A binder for this site on SpoVG, a putative septation protein from Acholeplasmataceae, faced a problem of mixed chemistry. The strands and loops of the site placed nonpolar side chains among charged residues and exposed backbone groups. Covering such a surface means displacing water from both kinds of group, which is generally rewarding for the nonpolar ones but costly for any polar group left without a partner.

Target sequence: MKVTDVKIRKINGESRLRGVASIAFDDCFVVNDIRIIEGEKGIFIAMPSRKTTKGTFRDIAHPVNTETRQVIEESILTKYQDVLNNPVEDKPEQEN

Starting sequence of the helical, 63-residue minibinder: SRLDEANIIARAAKTYLKFYLKEKKRSRRYERLLSKFEKLAENGVKSEADADRVMRLFDELNQ

Here is the predicted structure of the unmutated complex.
């Protein structure tokens, strides 16, 4: 299973949330709403989740092994660095 | 919202730590952080005080 496309929308502001990613696997399956969170020493990703009626969050898509997690993370990191190096490619948008 | 961001961060940190520790990389610090992020994610971050705690724990994770 290979990541075949990554699209990122940057979010600018005071928060640690830096963007929202969509990834495609093998050109045939898309996971949307992956969030990019910046820590002081690198980025973290959050898989898409749904807020429950009890106010907690449950992931709706997630990797189940380390290899797949690393593939997703590395693909997003590479694209995120590209977006940072080419800031005019992304529109400033508010995403909530 | 800041509360929603904190919930997202707590879940992301929990997932990162679970995979890190599953690779059998020993770290008492990471085990303590995982336990704390798990509780915050399970209960839900519903106050600014808990959100502040999530942010401090996330900074500690990135040391």
């Amino acid at each position: 299973m290979k990541v075949t496309d990554v699209k990122i929308r940057k979010i600018n502001g005071e928060s640690r949330l830096r963007g929202v990613a969509s990834i495609a696997f093998d050109d045939c399956f898309v996971v949307n709403d992956i969030r990019i969170i910046e820590g002081e020493k690198g980025i973290f990703i959050a898989m898409p989740s749904r807020k429950t009626t009890k106010g907690t969050f449950r992931d709706i898509a997630h990797p189940v092994n380390t290899e797949t997690r690393q593939v997703i993370e590395e693909s997003i990191l590479t694209k995120y660095q590209d977006v940072l190096n080419n800031p005019v490619e992304d529109k400033p948008e508010q995403e909530n | 919202s800041r509360l929603d961001e904190a919930n997202i961060i707590a879940r992301a940190a929990k997932t990162y730590l679970k995979f890190y520790l599953k690779e059998k990389k020993r770290s008492r610090r990471y085990e303590r952080l995982l336990s704390k992020f798990e509780k915050l994610a399970e209960n839900g971050v519903k106050s600014e005080a808990d959100a502040d705690r999530v942010m401090r724990l996330f900074d500690e994770l990135n040391q």

All structures were modelled, and each effect on binding came from a computed assessment of the interface rather than an experiment.

At the start, the binder's first helix ran across target residues F57, R35, I37, A46 and F44 toward T66. Its third helix lay against target R16, F44 and the stretch from I37 to K41. Each mutant added one substitution to the working design, the best sequence found up to that point.

## Mutant 1: F19I

In the binder's first helix, isoleucine replaced F19, whose ring had rested against target T66 and R69. The calculation favored the mutant, and it became the working design.

I19 kept the contact with target T66 and exchanged R69 for V64 and N65. Elsewhere, binder T15 gained a hydrogen bond to target D59, while binder I8 and R11 gained contacts with target F57 and D59, respectively. Some interactions disappeared, including the hydrogen bonds from binder E23 and K46 to target Q70 and K54. The smaller, branched side chain may have fitted the target loop better and let the helix settle differently.

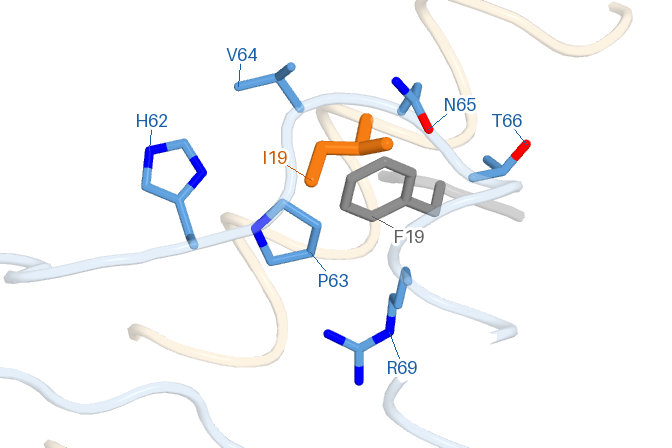
F19I is shown with target H62, P63, V64, N65, T66 and R69, with the old side chain in gray, the new one in orange and target residues in blue. Dashes in these pictures mark polar contacts in a single prediction; the text goes by what most predictions agree on, which may be fewer bonds.

## Mutant 2: E5Y

Binder E5, which touched target S15 and R16 and hydrogen-bonded to the R16 backbone, was changed to tyrosine. This substitution was disfavored and was not kept.

Y5 retained those interactions and added both packing and a backbone hydrogen bond at target L17, so the contacts alone did not explain the result. A carboxylate may simply have suited a loop bearing an arginine better than a bulky, neutral ring did.

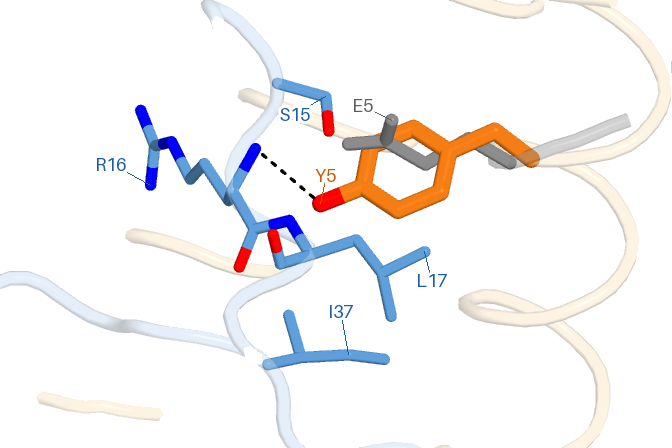
E5Y is shown beside target S15, R16, L17 and I37.

## Mutant 3: N62T

At the end of the binder's third helix, N62 only grazed target G39, E40, K41 and F44. Its replacement by threonine was strongly favored by the calculation, and N62T joined F19I in the working design.

T62 fitted against target G39 and F44 and hydrogen-bonded to the backbone of E40, while its own backbone bonded to that of K41. Threonine carries a methyl and a hydroxyl on one short branch, a combination that probably suited a spot where an aromatic ring lay beside exposed peptide groups.

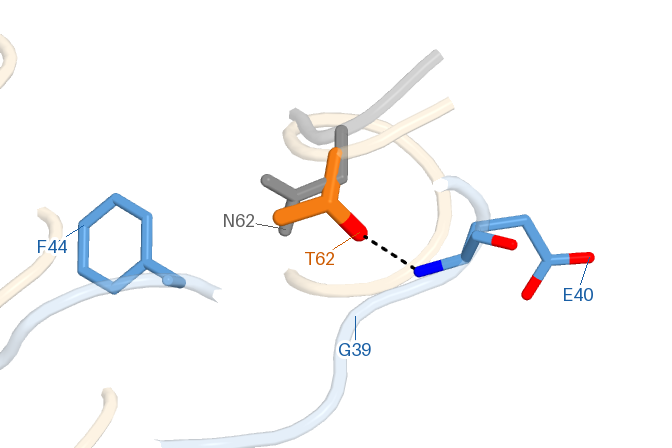
N62T is shown with target G39, E40 and F44.

## Mutant 4: T15Q

Glutamine took the place of binder T15, a first-helix residue that hydrogen-bonded to target D59 and lay against H62. The calculation disfavored the change, and threonine stayed.

Q15 made only glancing contacts with target M47, D59, H62, P63 and R69. Binder A12 gained target F44, but binder D4 lost its salt bridge to target K51 and its contact with F57. The longer side chain seemed to overshoot a partner that threonine had reached comfortably.

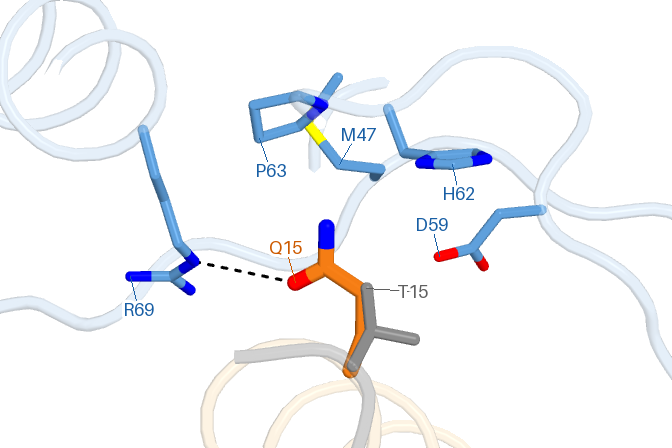
T15Q is shown among target M47, D59, H62, P63 and R69.

## Mutant 5: D52E

D52, in the binder's third helix, had no lasting contact with the target and was lengthened to glutamate. The calculation was essentially indifferent, and the working design kept D52.

E52 likewise found no regular partner. Preserving the charge at a position outside the interface presumably changed little that the target could sense.

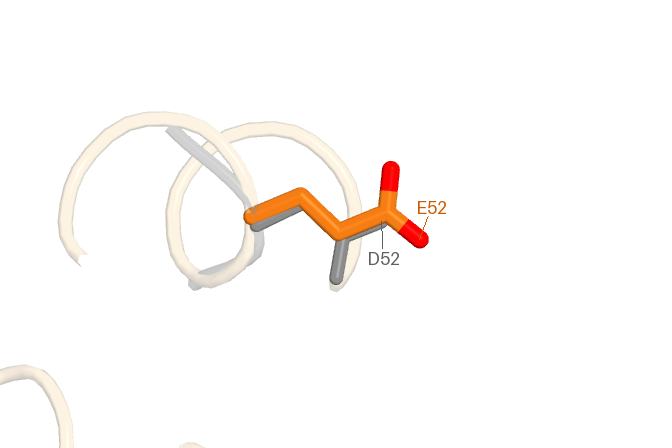
D52E is shown on the binder, with no target residue near enough to be drawn.

## Mutant 6: N7I

Binder N7, which lay against target F57 from the first helix, became isoleucine. The mutant was strongly disfavored and was set aside.

I7 still touched target F57. Binder R11 gained a salt bridge to target D59 and binder A12 reached target F44, but binder D4 lost its hold on target K51 and F57, as it had with T15Q. Although a nonpolar side chain is a natural partner for phenylalanine, isoleucine's branching may have displaced the start of the helix.

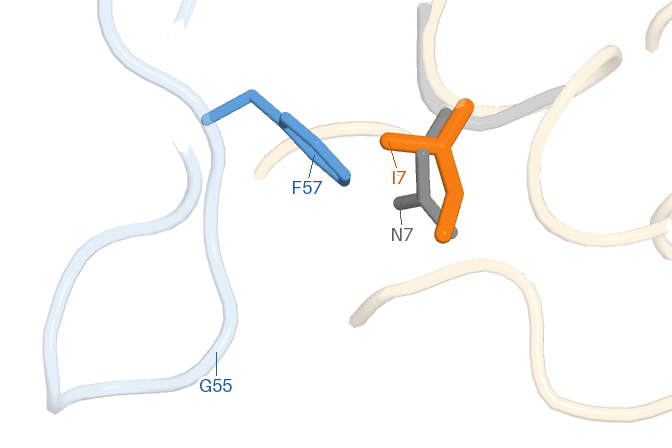
N7I is shown next to target G55 and F57.

## Mutant 7: L61Q

Near the end of the binder's third helix, L61 made light contact with target F44 and was replaced by glutamine. The calculation disfavored this by a wide margin, so leucine remained.

Q61 merely brushed target K41. Binder E5 and Y16 gained hydrogen bonds to the target, but binder I19, F58 and T62 lost contact with target T66, R16 and G39, respectively. Such scattered changes suggested that leucine helped position the helices, a role larger than its direct contact implied.

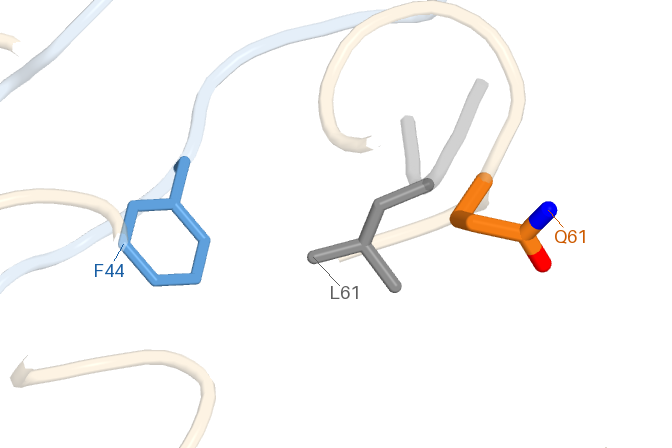
L61Q is shown with target F44.

## Mutant 8: Y20R

Arginine was substituted for binder Y20, a first-helix residue just within reach of target T66. This mutant was disfavored, leaving the working design unchanged.

R20 touched target T66 just as lightly, and binder E5 gained a contact with target R16. Neither observation accounted for the result, although the aromatic ring may have supported the binder's own fold.

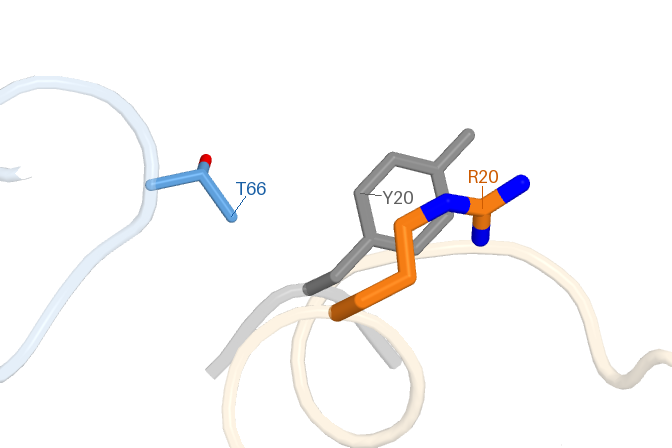
Y20R is shown near target T66.

## Mutant 9: K14L

Binder K14 belonged to the first helix but had no consistent partner on the target. Changing it to leucine was favored by the calculation, and K14L was carried forward with F19I and N62T.

L14 did not engage the target either, and the only contact change was that binder F58 lost target E38. The interface thus offered no clear explanation. Leucine may have acted indirectly, by steadying the helix or its packing within the binder.

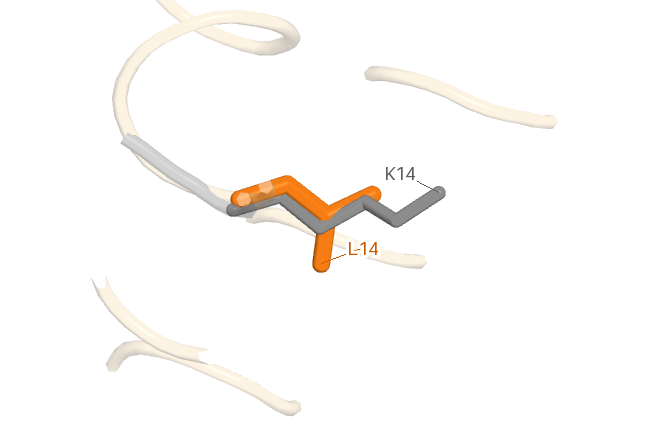
K14L is shown on the binder, with no target residue close enough to appear.

## Mutant 10: E42W

In the binder's second helix, E42 made marginal contact with target T56 and was exchanged for tryptophan. The substitution was heavily disfavored and was dropped.

The mutant could not be placed reliably on the target, so no new contacts could be assigned. Either the added bulk or the lost negative charge could have been responsible.

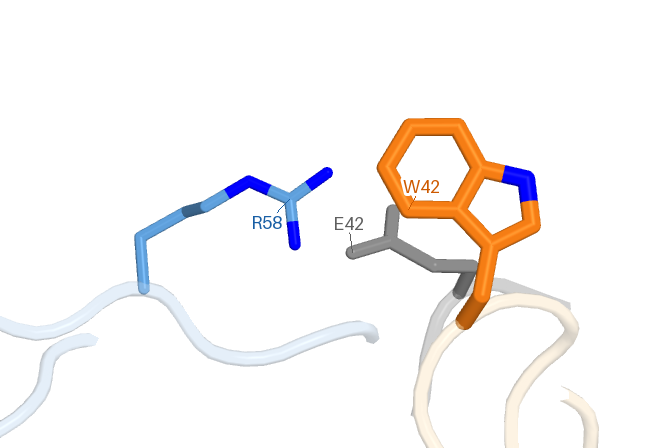
E42W is shown near target R58, with the mutant laid onto the pose of the earlier design.

## Mutant 11: F58K

Lysine replaced binder F58, whose ring extended from the third helix to target R16, I37, G39 and F44. The calculation strongly disfavored the mutant, and phenylalanine was retained.

K58 kept only target F44. Binder Y16 and L61 lost their contacts with that ring, and the salt bridge from binder D59 to target R16 disappeared. Lysine probably failed to cover the nonpolar patch while also bringing a positive charge near the target's arginine.

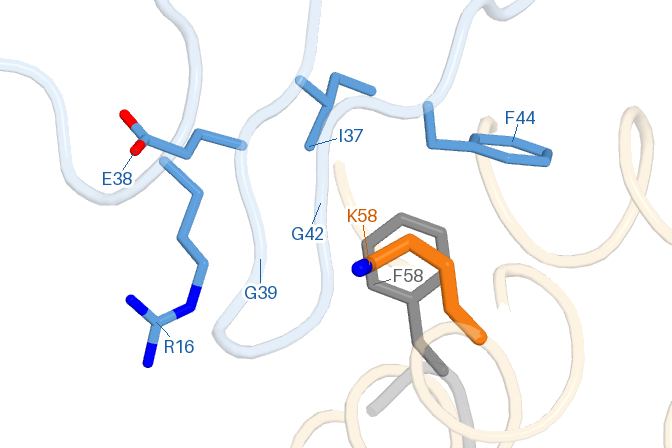
F58K is shown with target R16, I37, E38, G39, G42 and F44.

## Mutant 12: M55H

Binder M55, which leaned on target R16 from the third helix, was changed to histidine. The result was neither favored nor disfavored to any clear degree, and methionine stayed.

H55 preserved the contact with target R16 and added a hydrogen bond to it. That bond may have done little more than repay the cost of taking water away from the two polar groups.

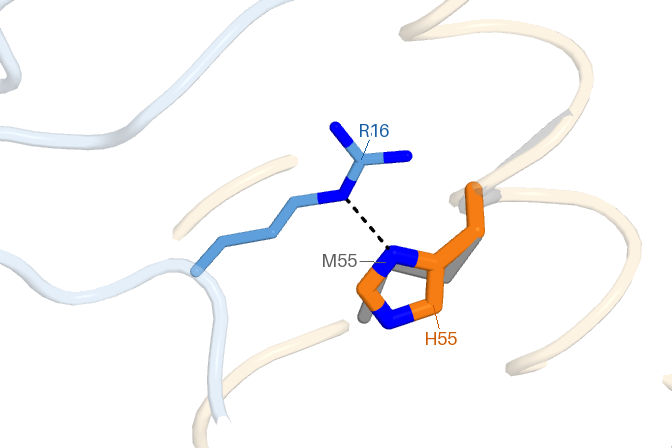
M55H is shown beside target R16.

## Mutant 13: I8F

In the binder's first helix, I8 touched target R35 and F57 and was enlarged to phenylalanine. The calculation found little to choose between them, so I8 was kept.

F8 held both partners and also reached target I37, A46 and S49. Meanwhile, binder D4 lost target F57 and binder L61 lost target F44. The site evidently had room for a ring, but small adjustments elsewhere may have offset the wider coverage.

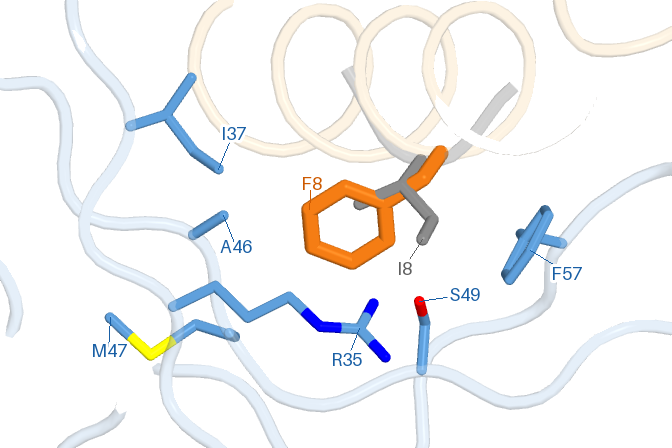
I8F is shown among target R35, I37, A46, M47, S49 and F57.

## Mutant 14: K22V

Valine was introduced at binder K22, which skimmed target V64 from late in the first helix. The computed effect was negligible, and the substitution was not adopted.

V22 made no persistent contact with the target, suggesting that the lysine had contributed little. Binder L61 again lost target F44 without an evident penalty, so loss of that contact alone was unlikely to explain the L61Q result.

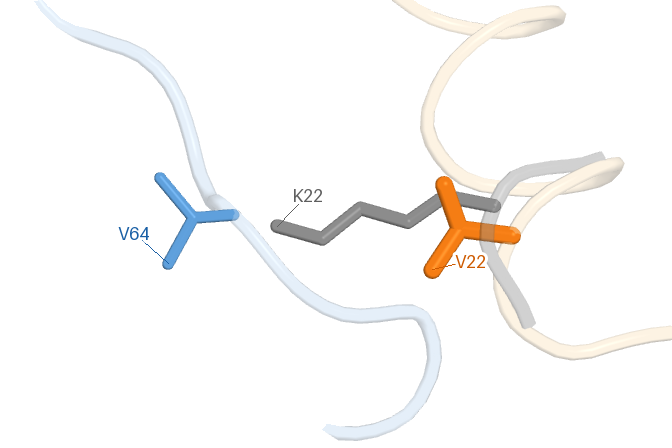
K22V is shown near target V64.

## Mutant 15: Q63N

The binder's C-terminal residue, Q63, rested against target E40 and was shortened to asparagine. The mutant came out about level with the working design, which kept glutamine.

N63 met the same target residue. At the end of the chain, either length of amide apparently served.

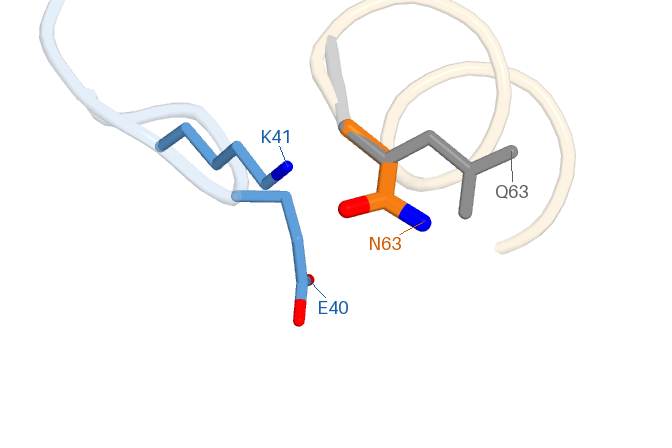
Q63N is shown with target E40 and K41.

## Mutant 16: K25S

Binder K25, in the loop after the first helix, made faint contact with target T66 and was replaced by serine. The calculation showed no real preference, and lysine remained.

S25 had no regular target partner, while neighboring binder K24 came against target T66. The loop may have been pliable enough to trade one peripheral contact for another.

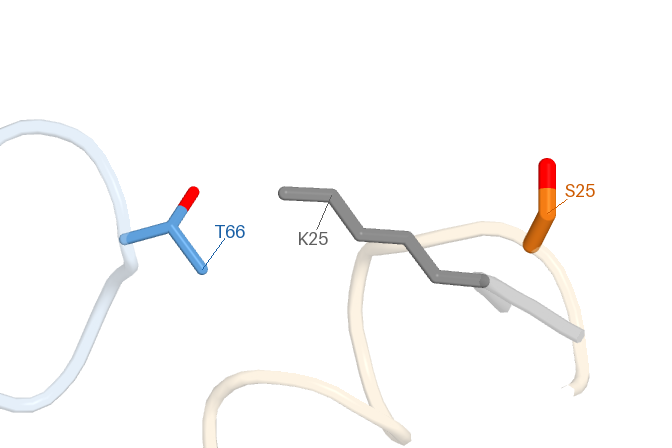
K25S is shown near target T66.

## What the site asked of a binder

The best design combined F19I, N62T and K14L, and the calculation strongly favored it over the starting design. Its interface was predicted with confidence.

Final sequence: SRLDEANIIARAALTYLKIYLKEKKRSRRYERLLSKFEKLAENGVKSEADADRVMRLFDELTQ

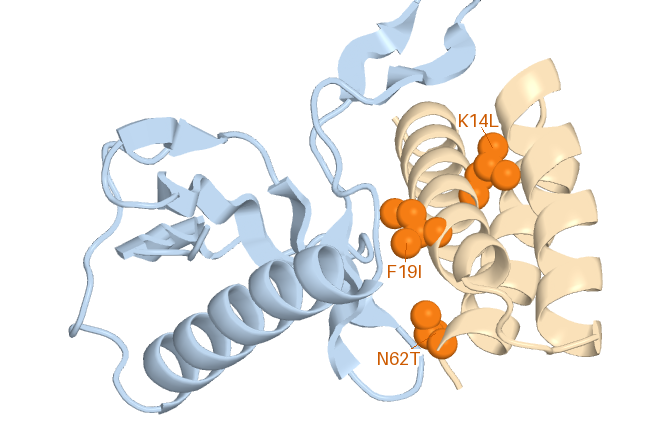
The whole final complex is shown with the target in pale blue, the binder in pale orange and the side chains that differ from the start as orange spheres.

On the binder's third helix, the predictions favored an aromatic F58 over target I37 and F44, a nonpolar L61 beside it, and a compact T62 that both packed and hydrogen-bonded along target G39 to K41. Binder D59 supplied a salt bridge to target R16. On the first helix, they favored an acidic E5 at the target's R16 loop, a small polar N7 beside target F57, the short hydroxyl of T15 for target D59, and a branched I19 along target P63 to T66. Binder D4, I8, R11, Y16 and E23 extended this modelled interface, and leucine was preferred at binder position 14 without direct contact.

The predictions argued most strongly against lysine at binder position 58, glutamine at 61, isoleucine at 7 and tryptophan at 42, and also against trading binder Y20 for arginine. Extra contacts from rings at binder positions 5, 8 and 55 brought no predicted gain in binding. Within the interface, the calculation favored keeping the nonpolar patch covered and fitting short, branched side chains against the target's loops.